Design review of a nanobody against a Legionella BRCT domain-containing protein

The starting design is a nanobody of 120 residues: QVQLQESGGGLVQPGGSLRLSCAASGLKFSFNLVSWYRQAPGKERELVATTLFGSSEVQYADSVKGRFTISRDNAKNTVSLQMNSLKPEDTAVYYCNLARRLRGKVEEYWGQGTQVTVSS

Its target is a BRCT domain-containing protein from Legionella, or possibly one domain of it: MVRFHLPAQKPYHTLDALEFSEKTFHLLGNFRSCKTKKEFGERIENLGGKIRGEGQTKNLNFKNTDYFVVGDNHYKEGQNGNKISRVDSYNSRHAPQEQIPKISESHCNELMEKYLQLKPK

Numbering runs sequentially along each chain and follows no antibody scheme. All structures and outcomes here are computed predictions, with no measured affinity behind them.

The nanobody sits mostly on target loops and uses all three of its own binding loops, the CDRs. In CDR1, F31 lies against target A17, L18 and E19, and L33 against target P96 and Q97. Binder S35 and framework Y37 both hydrogen-bond to target Q97. In CDR2, T50 and L52 meet target P96, while F53 rests on target L15 and P101. CDR3 supplies the salt bridges, from R101 to target D66 and from R103 to target E22, and the backbone of binder R103 and G104 also bonds to D66. Binder R100 sits near target K23, another positive charge.

Trial 1. The complex formed with the binder bearing L33F/S35V is predicted to be looser than with the starting design, which remains the running best. Valine lacks the hydroxyl with which S35 bonds to target Q97, and phenylalanine may crowd the place where L33 meets target P96 and Q97. The variant has no reliable placement on the target, so both explanations are inferences.

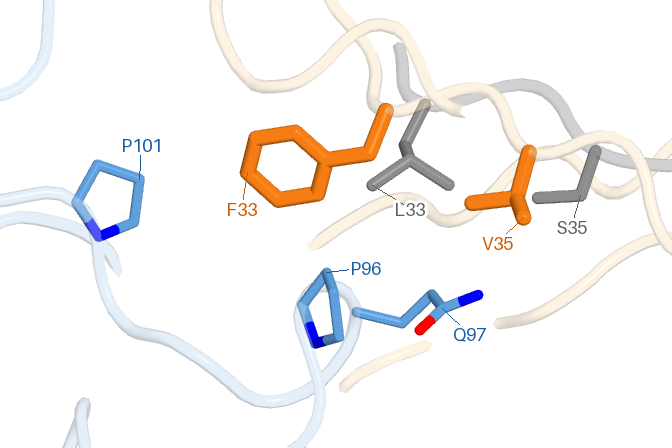
Binder mutations L33F/S35V are shown with old side chains in gray, new ones in orange, and target P96, Q97 and P101 in blue. Only one of the repeated predictions is pictured each time, with dashes for its possible hydrogen bonds; the text follows the consensus of the predictions, so the two can differ.

Trial 2. The takeaway for F31K/R101V/E108Y is that predicted binding deteriorates sharply. No dependable binding mode emerges. Valine cannot reproduce the salt bridge from R101 to target D66 or its hydrogen bond to the backbone of target T65. Lysine takes away the ring lying along target A17 to E19, whereas the replaced E108 only grazes target Q97. The first two losses look more serious, but their effects cannot be separated.

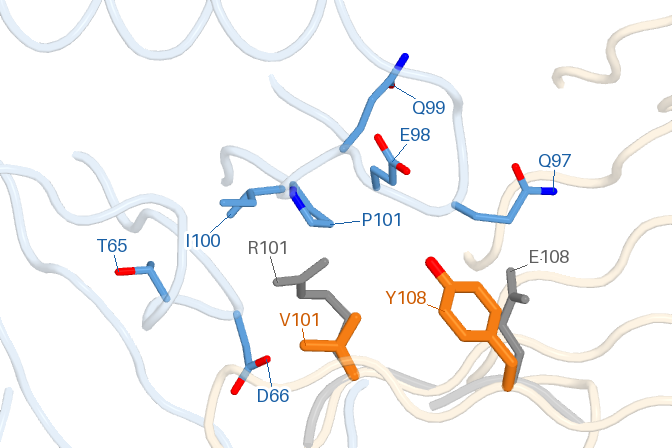
R101V/E108Y is overlaid on the earlier design's pose, near target T65, D66 and Q97 to P101.

Trial 3. Were the binder to take on F31L/L33Y/S35T, the expected result would be a large loss of binding. The mutations alter the CDR1 contacts with target A17 to E19 and with target P96 and Q97 together, and the new arrangement is uncertain. Threonine keeps a hydroxyl, so the ring removed at binder position 31 or the one added at 33 may matter more.

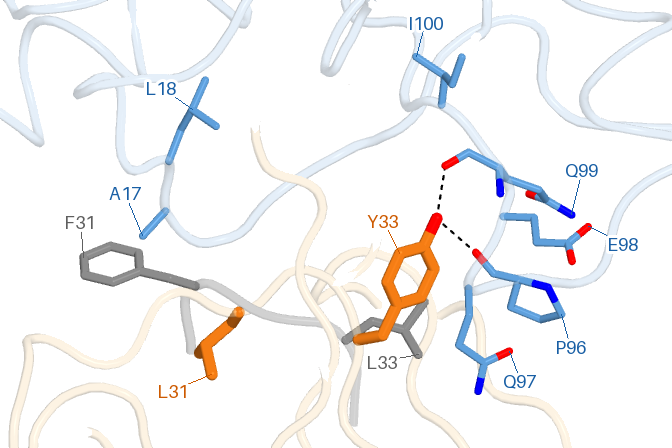
F31L/L33Y is shown with target A17, L18 and P96 to I100.

Trial 4. For F31Y, the computed call is better, and this variant becomes the running best. Tyrosine covers target A17, L18 and E19 just as phenylalanine does. Elsewhere, binder G54 gains a backbone hydrogen bond with target T14, and binder R103 loses its packing against target E22. The gain belongs to this one mutation. A ring with a polar tip may suit this partly charged loop, although no bond from the hydroxyl appears to explain it.

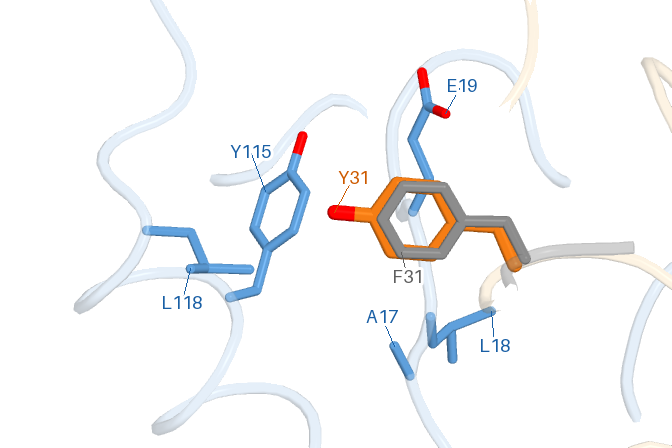
F31Y is shown beside target A17, L18, E19, Y115 and L118.

Trial 5. The predicted effect of S30K/L102H/E108Q is that binding gets neither stronger nor weaker, so the mutations are not kept. H102 preserves leucine's contact with target E22 and adds a hydrogen bond, Q108 settles more closely against target Q97, and K30, like serine, only brushes target A17. Binder R103 regains its packing on target E22, while the bond from binder G54 to target T14 disappears. These changes may offset one another.

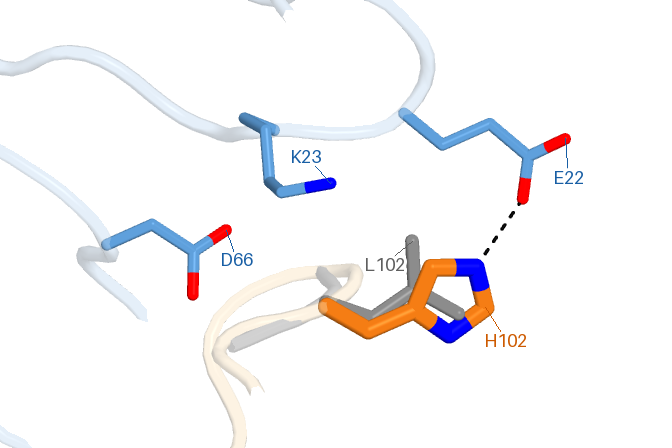
L102H is shown with target E22, K23 and D66.

Trial 6. The binder bearing Y31F/L33M underperforms the running best in the prediction and is set aside. Both positions keep their partners, target A17 to E19 for F31 and target P96 and Q97 for M33. In CDR2, hydrogen bonds to target T14 and D16 are reshuffled, and F53 comes away from target L15. Undoing the favorable mutation of trial 4 plausibly contributes, leaving the effect of methionine unclear.

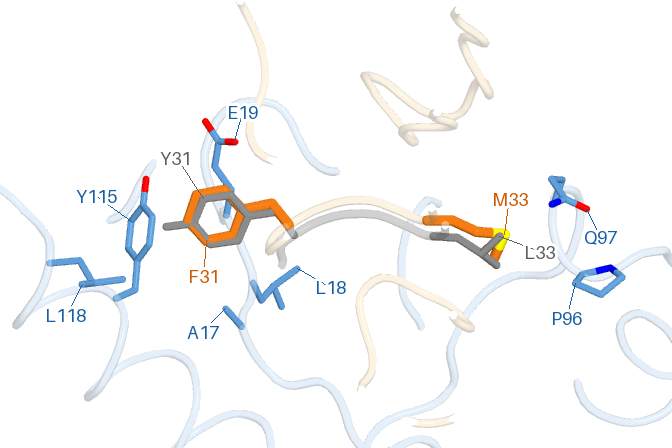
Y31F/L33M is shown with target A17 to E19, P96, Q97, Y115 and L118.

Trial 7. With L52M/L102R/R103W, the complex is predicted to be tighter than with the running best, and all three mutations carry forward. The salt bridge to target E22 passes from binder position 103 to R102, and binder R100 forms one too. W103 retains the backbone bonds to target E22 and D66 while laying its broad ring against target E22, K23 and K50. M52 stays on target P96, and binder G54 loses its bond to target T14. Tryptophan suits the long, positively tipped side chains of lysines, so the gain may come from adding that surface while a neighbor takes over the charge pairing.

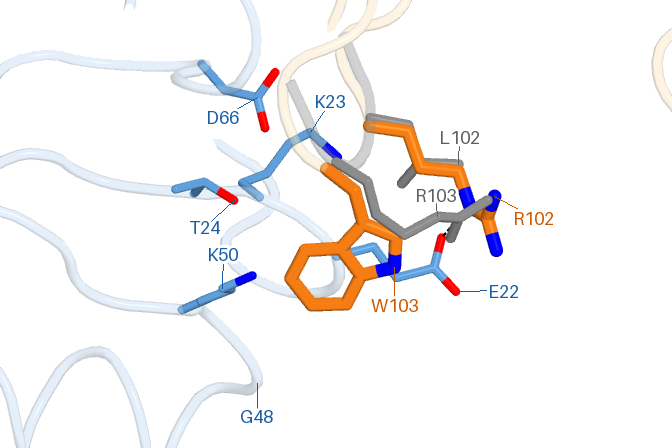
L102R/R103W is shown among target E22, K23, T24, G48, K50 and D66.

Trial 8. For T50Q/G104M, the takeaway is that modelled binding falls steeply, and the pair is dropped. In the running best, T50 touches target P96 and the backbone of G104 bonds to target D66. The variant cannot be placed with confidence. Glycine allows close approaches and unusual backbone angles, so methionine could disrupt this part of CDR3, though the longer glutamine may also fit poorly.

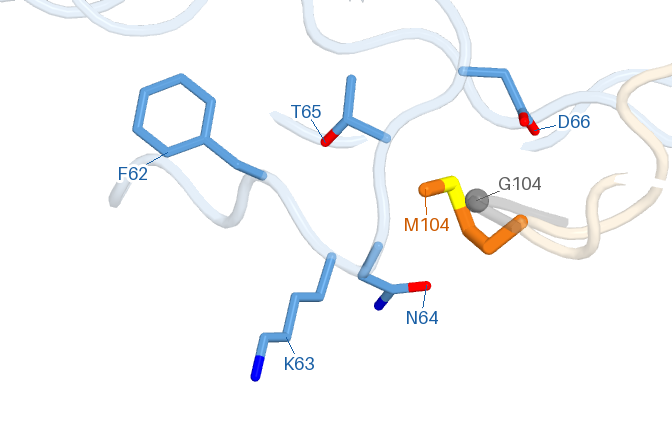
G104M is shown beside target F62 to D66.

Trial 9. Giving the binder E57D/R101A/V106I would bring a large predicted loss of binding, so the running best stands. The variant finds no convincing position. Of the residues replaced, E57 has no lasting contact and V106 only skims target Q97. R101, however, lies against target K23, pairs with target D66 and bonds to the target backbone at T65, D66 and Q99. Cutting it back to alanine is the likeliest cause.

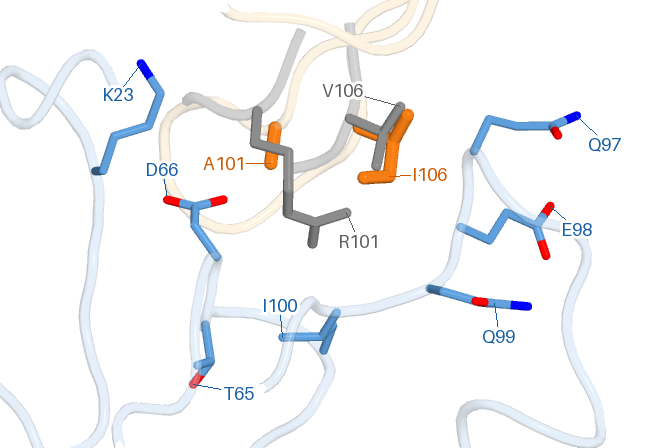
R101A/V106I is overlaid on the earlier design's pose, with target K23, T65, D66 and Q97 to I100.

Trial 10. On Y31I/M52V/G104H, the computed call is far worse, and nothing is kept. Isoleucine removes the ring from target A17 to E19, valine shortens the reach toward target P96, and histidine adds bulk where the binder backbone meets target D66. Without a trustworthy structure the cause stays open, but the result agrees with trial 8 in suggesting that binder position 104 needs glycine.

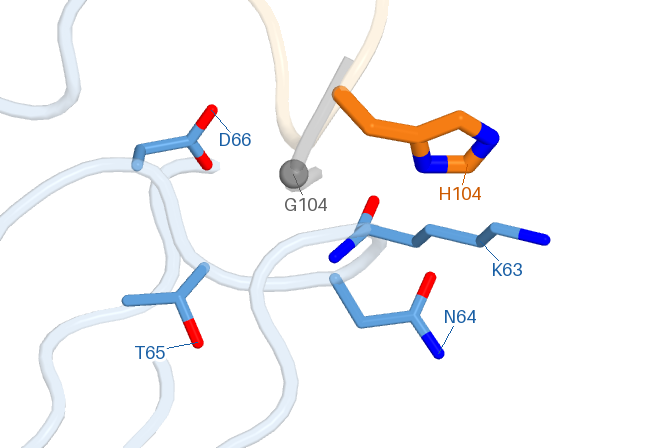
G104H is shown beside target K63, N64, T65 and D66.

Trial 11. The expected effect of G54L/A99G/R101I is much weaker binding, and the running best is unchanged. The variant's contacts cannot be read reliably. Beforehand, G54 and A99 make only glancing contact with target D16 and Q97 respectively, so suspicion again falls on the loss of R101. Isoleucine, like valine and alanine, offers neither its reach nor its charged, hydrogen-bonding tip.

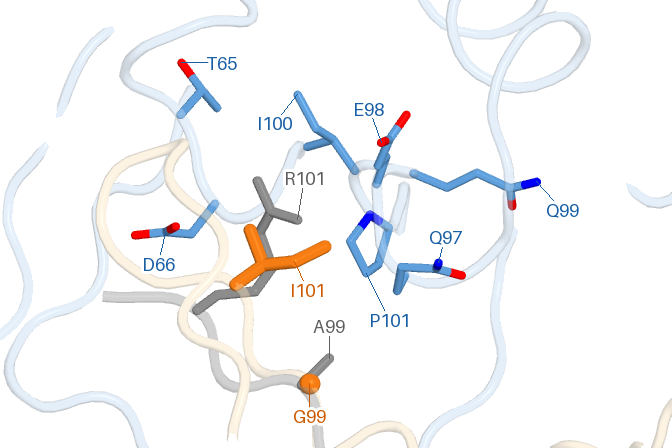
A99G/R101I is overlaid on the earlier design's pose, near target T65, D66 and Q97 to P101.

Trial 12. The binder bearing F53Y/R100F is predicted to perform like the running best and is not adopted. Y53 keeps the contact with target P101, leaves target L15 and bonds to the backbone of target Q97. F100 gives up the salt bridge to target E22 but also removes a positive charge near target K23, which may be an even exchange. Binder R101 also loses its bond to the backbone of target D66.

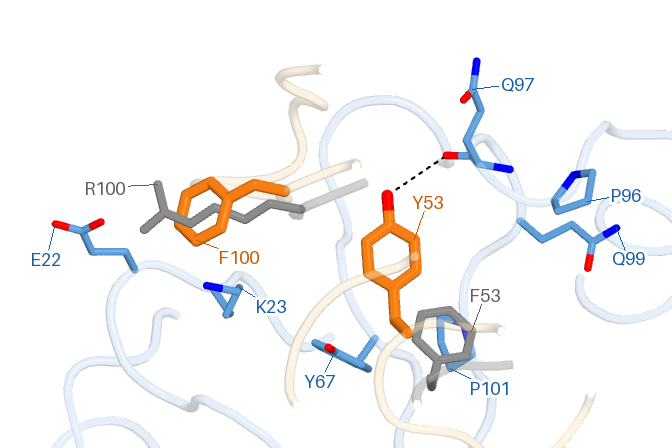
F53Y/R100F is shown with target E22, K23, Y67, Q97 and P101.

Trial 13. The complex with the binder bearing S30L/G54N is modelled as tighter, making this the running best. Both positions move from marginal to definite contact. L30 rests against target A17, a natural nonpolar partner, while N54 makes a backbone-to-backbone bond with target D16 and a side-chain bond to the backbone of target A17. In CDR3, K105 gains a bond to the backbone of target K63 as R101 loses its bond to that of target D66. A firmer hold around target A17 is a reasonable explanation, with neither mutation isolated.

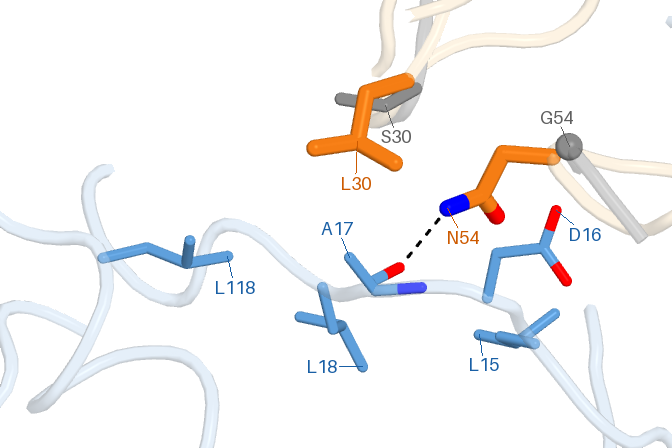
S30L/G54N is shown with target L15 to L18 and L118.

Trial 14. The takeaway for L33I is that predicted binding holds steady, so leucine stays. Isoleucine keeps the contact with target Q97 but loses target P96, as does binder T50. Meanwhile binder Y31 reaches target Y115 and binder N54 meets target L15. The position evidently tolerates another aliphatic side chain of the same size.

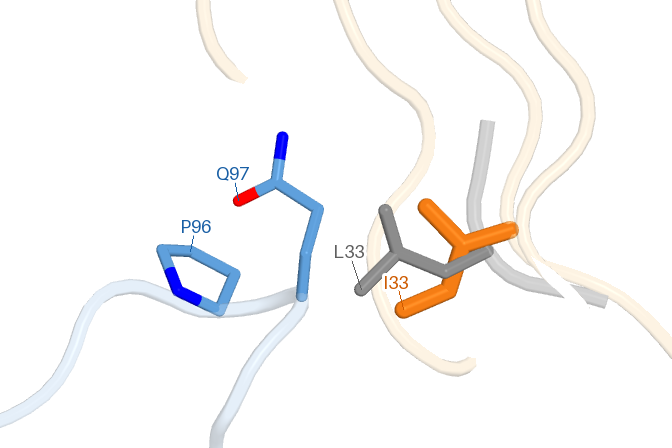
L33I is shown beside target P96 and Q97.

Trial 15. Were the binder to take on S55G/R100S, no real change in binding would be expected, and neither mutation is retained. S55 only skirts target T14 to D16, and glycine remains faintly in touch with D16. S100 has no steady contact, losing both the attraction to target E22 and the repulsion from target K23. As in trial 12, arginine here seems to bring little net benefit.

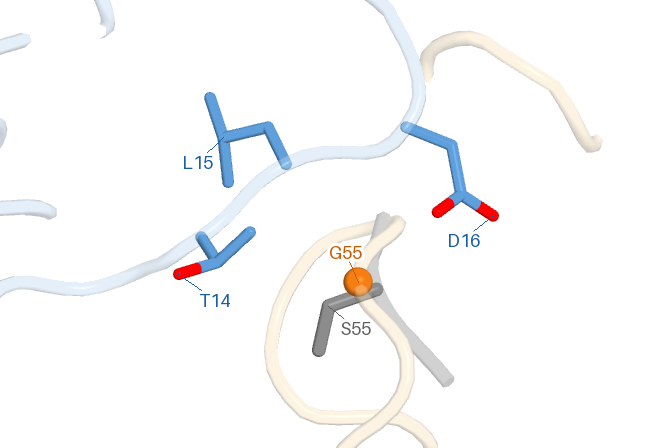
S55G is shown near target T14, L15 and D16.

Trial 16. For F53E/S55H, the predicted call is better, and both mutations are kept. F53 lies among target H13, L15, Q99, I100 and P101. Glutamate retains only L15 from that group, but hydrogen-bonds to target Y67 and pairs backbone to backbone with target D16. The backbone of H55 also bonds to D16, which serine only brushes. Elsewhere, binder Q59 meets target P96, and binder R101 settles against target Y67 and P101. Binder Y37, T50 and R101 lose their links to target Q97, P96 and T65 respectively. The interface appears to shift, with new hydrogen bonds perhaps outweighing the lost aromatic packing, though either mutation could drive this.

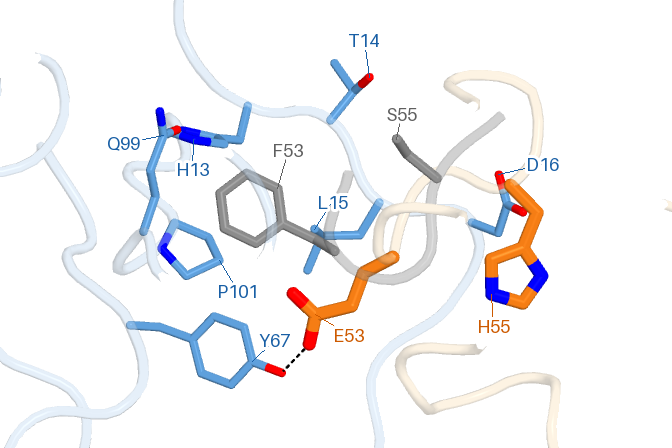
F53E/S55H is shown with target H13 to D16, Y67, Q99 and P101.

The best design overall comes from trial 16 and carries S30L/F31Y/L52M/F53E/G54N/S55H/L102R/R103W. Its interface is modelled with confidence, and it is predicted to bind far better than the start.

Its sequence is: QVQLQESGGGLVQPGGSLRLSCAASGLKFLYNLVSWYRQAPGKERELVATTMENHSEVQYADSVKGRFTISRDNAKNTVSLQMNSLKPEDTAVYYCNLARRRWGKVEEYWGQGTQVTVSS

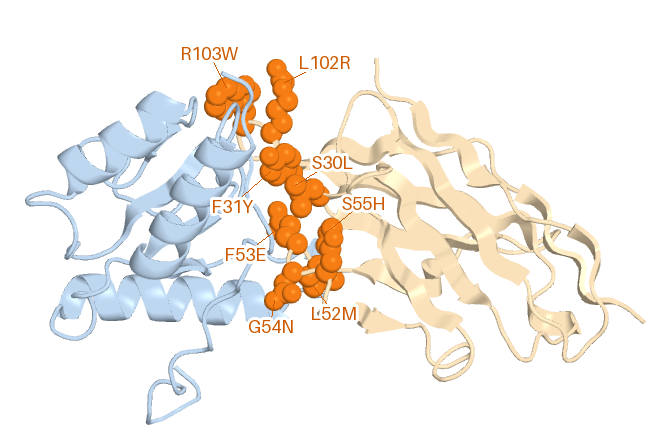
The whole final complex is shown with the target in pale blue, the binder in pale orange and the side chains that differ from the start as orange spheres.

Against this target, the predictions favor a CDR3 that spans target E22, K23 and D66. That means arginine at binder position 101 for reach and hydrogen bonding, arginine at 102 to pair with target E22, tryptophan at 103 against target K23 and K50, and glycine at 104 beside target D66. Binder position 100 appears permissive despite its salt bridge.

Along target T14 to E19, the predictions favor tyrosine at binder position 31, the only gain traced to a single mutation, with nonpolar L30 beside it. They also favor a polar CDR2, in which E53, N54 and H55 hydrogen-bond to target Y67, T14 and D16. In the final complex, binder framework R72 adds a salt bridge to target D16, and binder M52 covers target P96 and Q97.

The predictions argue against aliphatic replacements for binder R101, bulky side chains at 104, loss of the ring at 31, and aromatic residues in place of leucine or isoleucine at 33. Each of these appears only alongside other mutations, so the cautions rest on recurring patterns, with no isolated test of any one.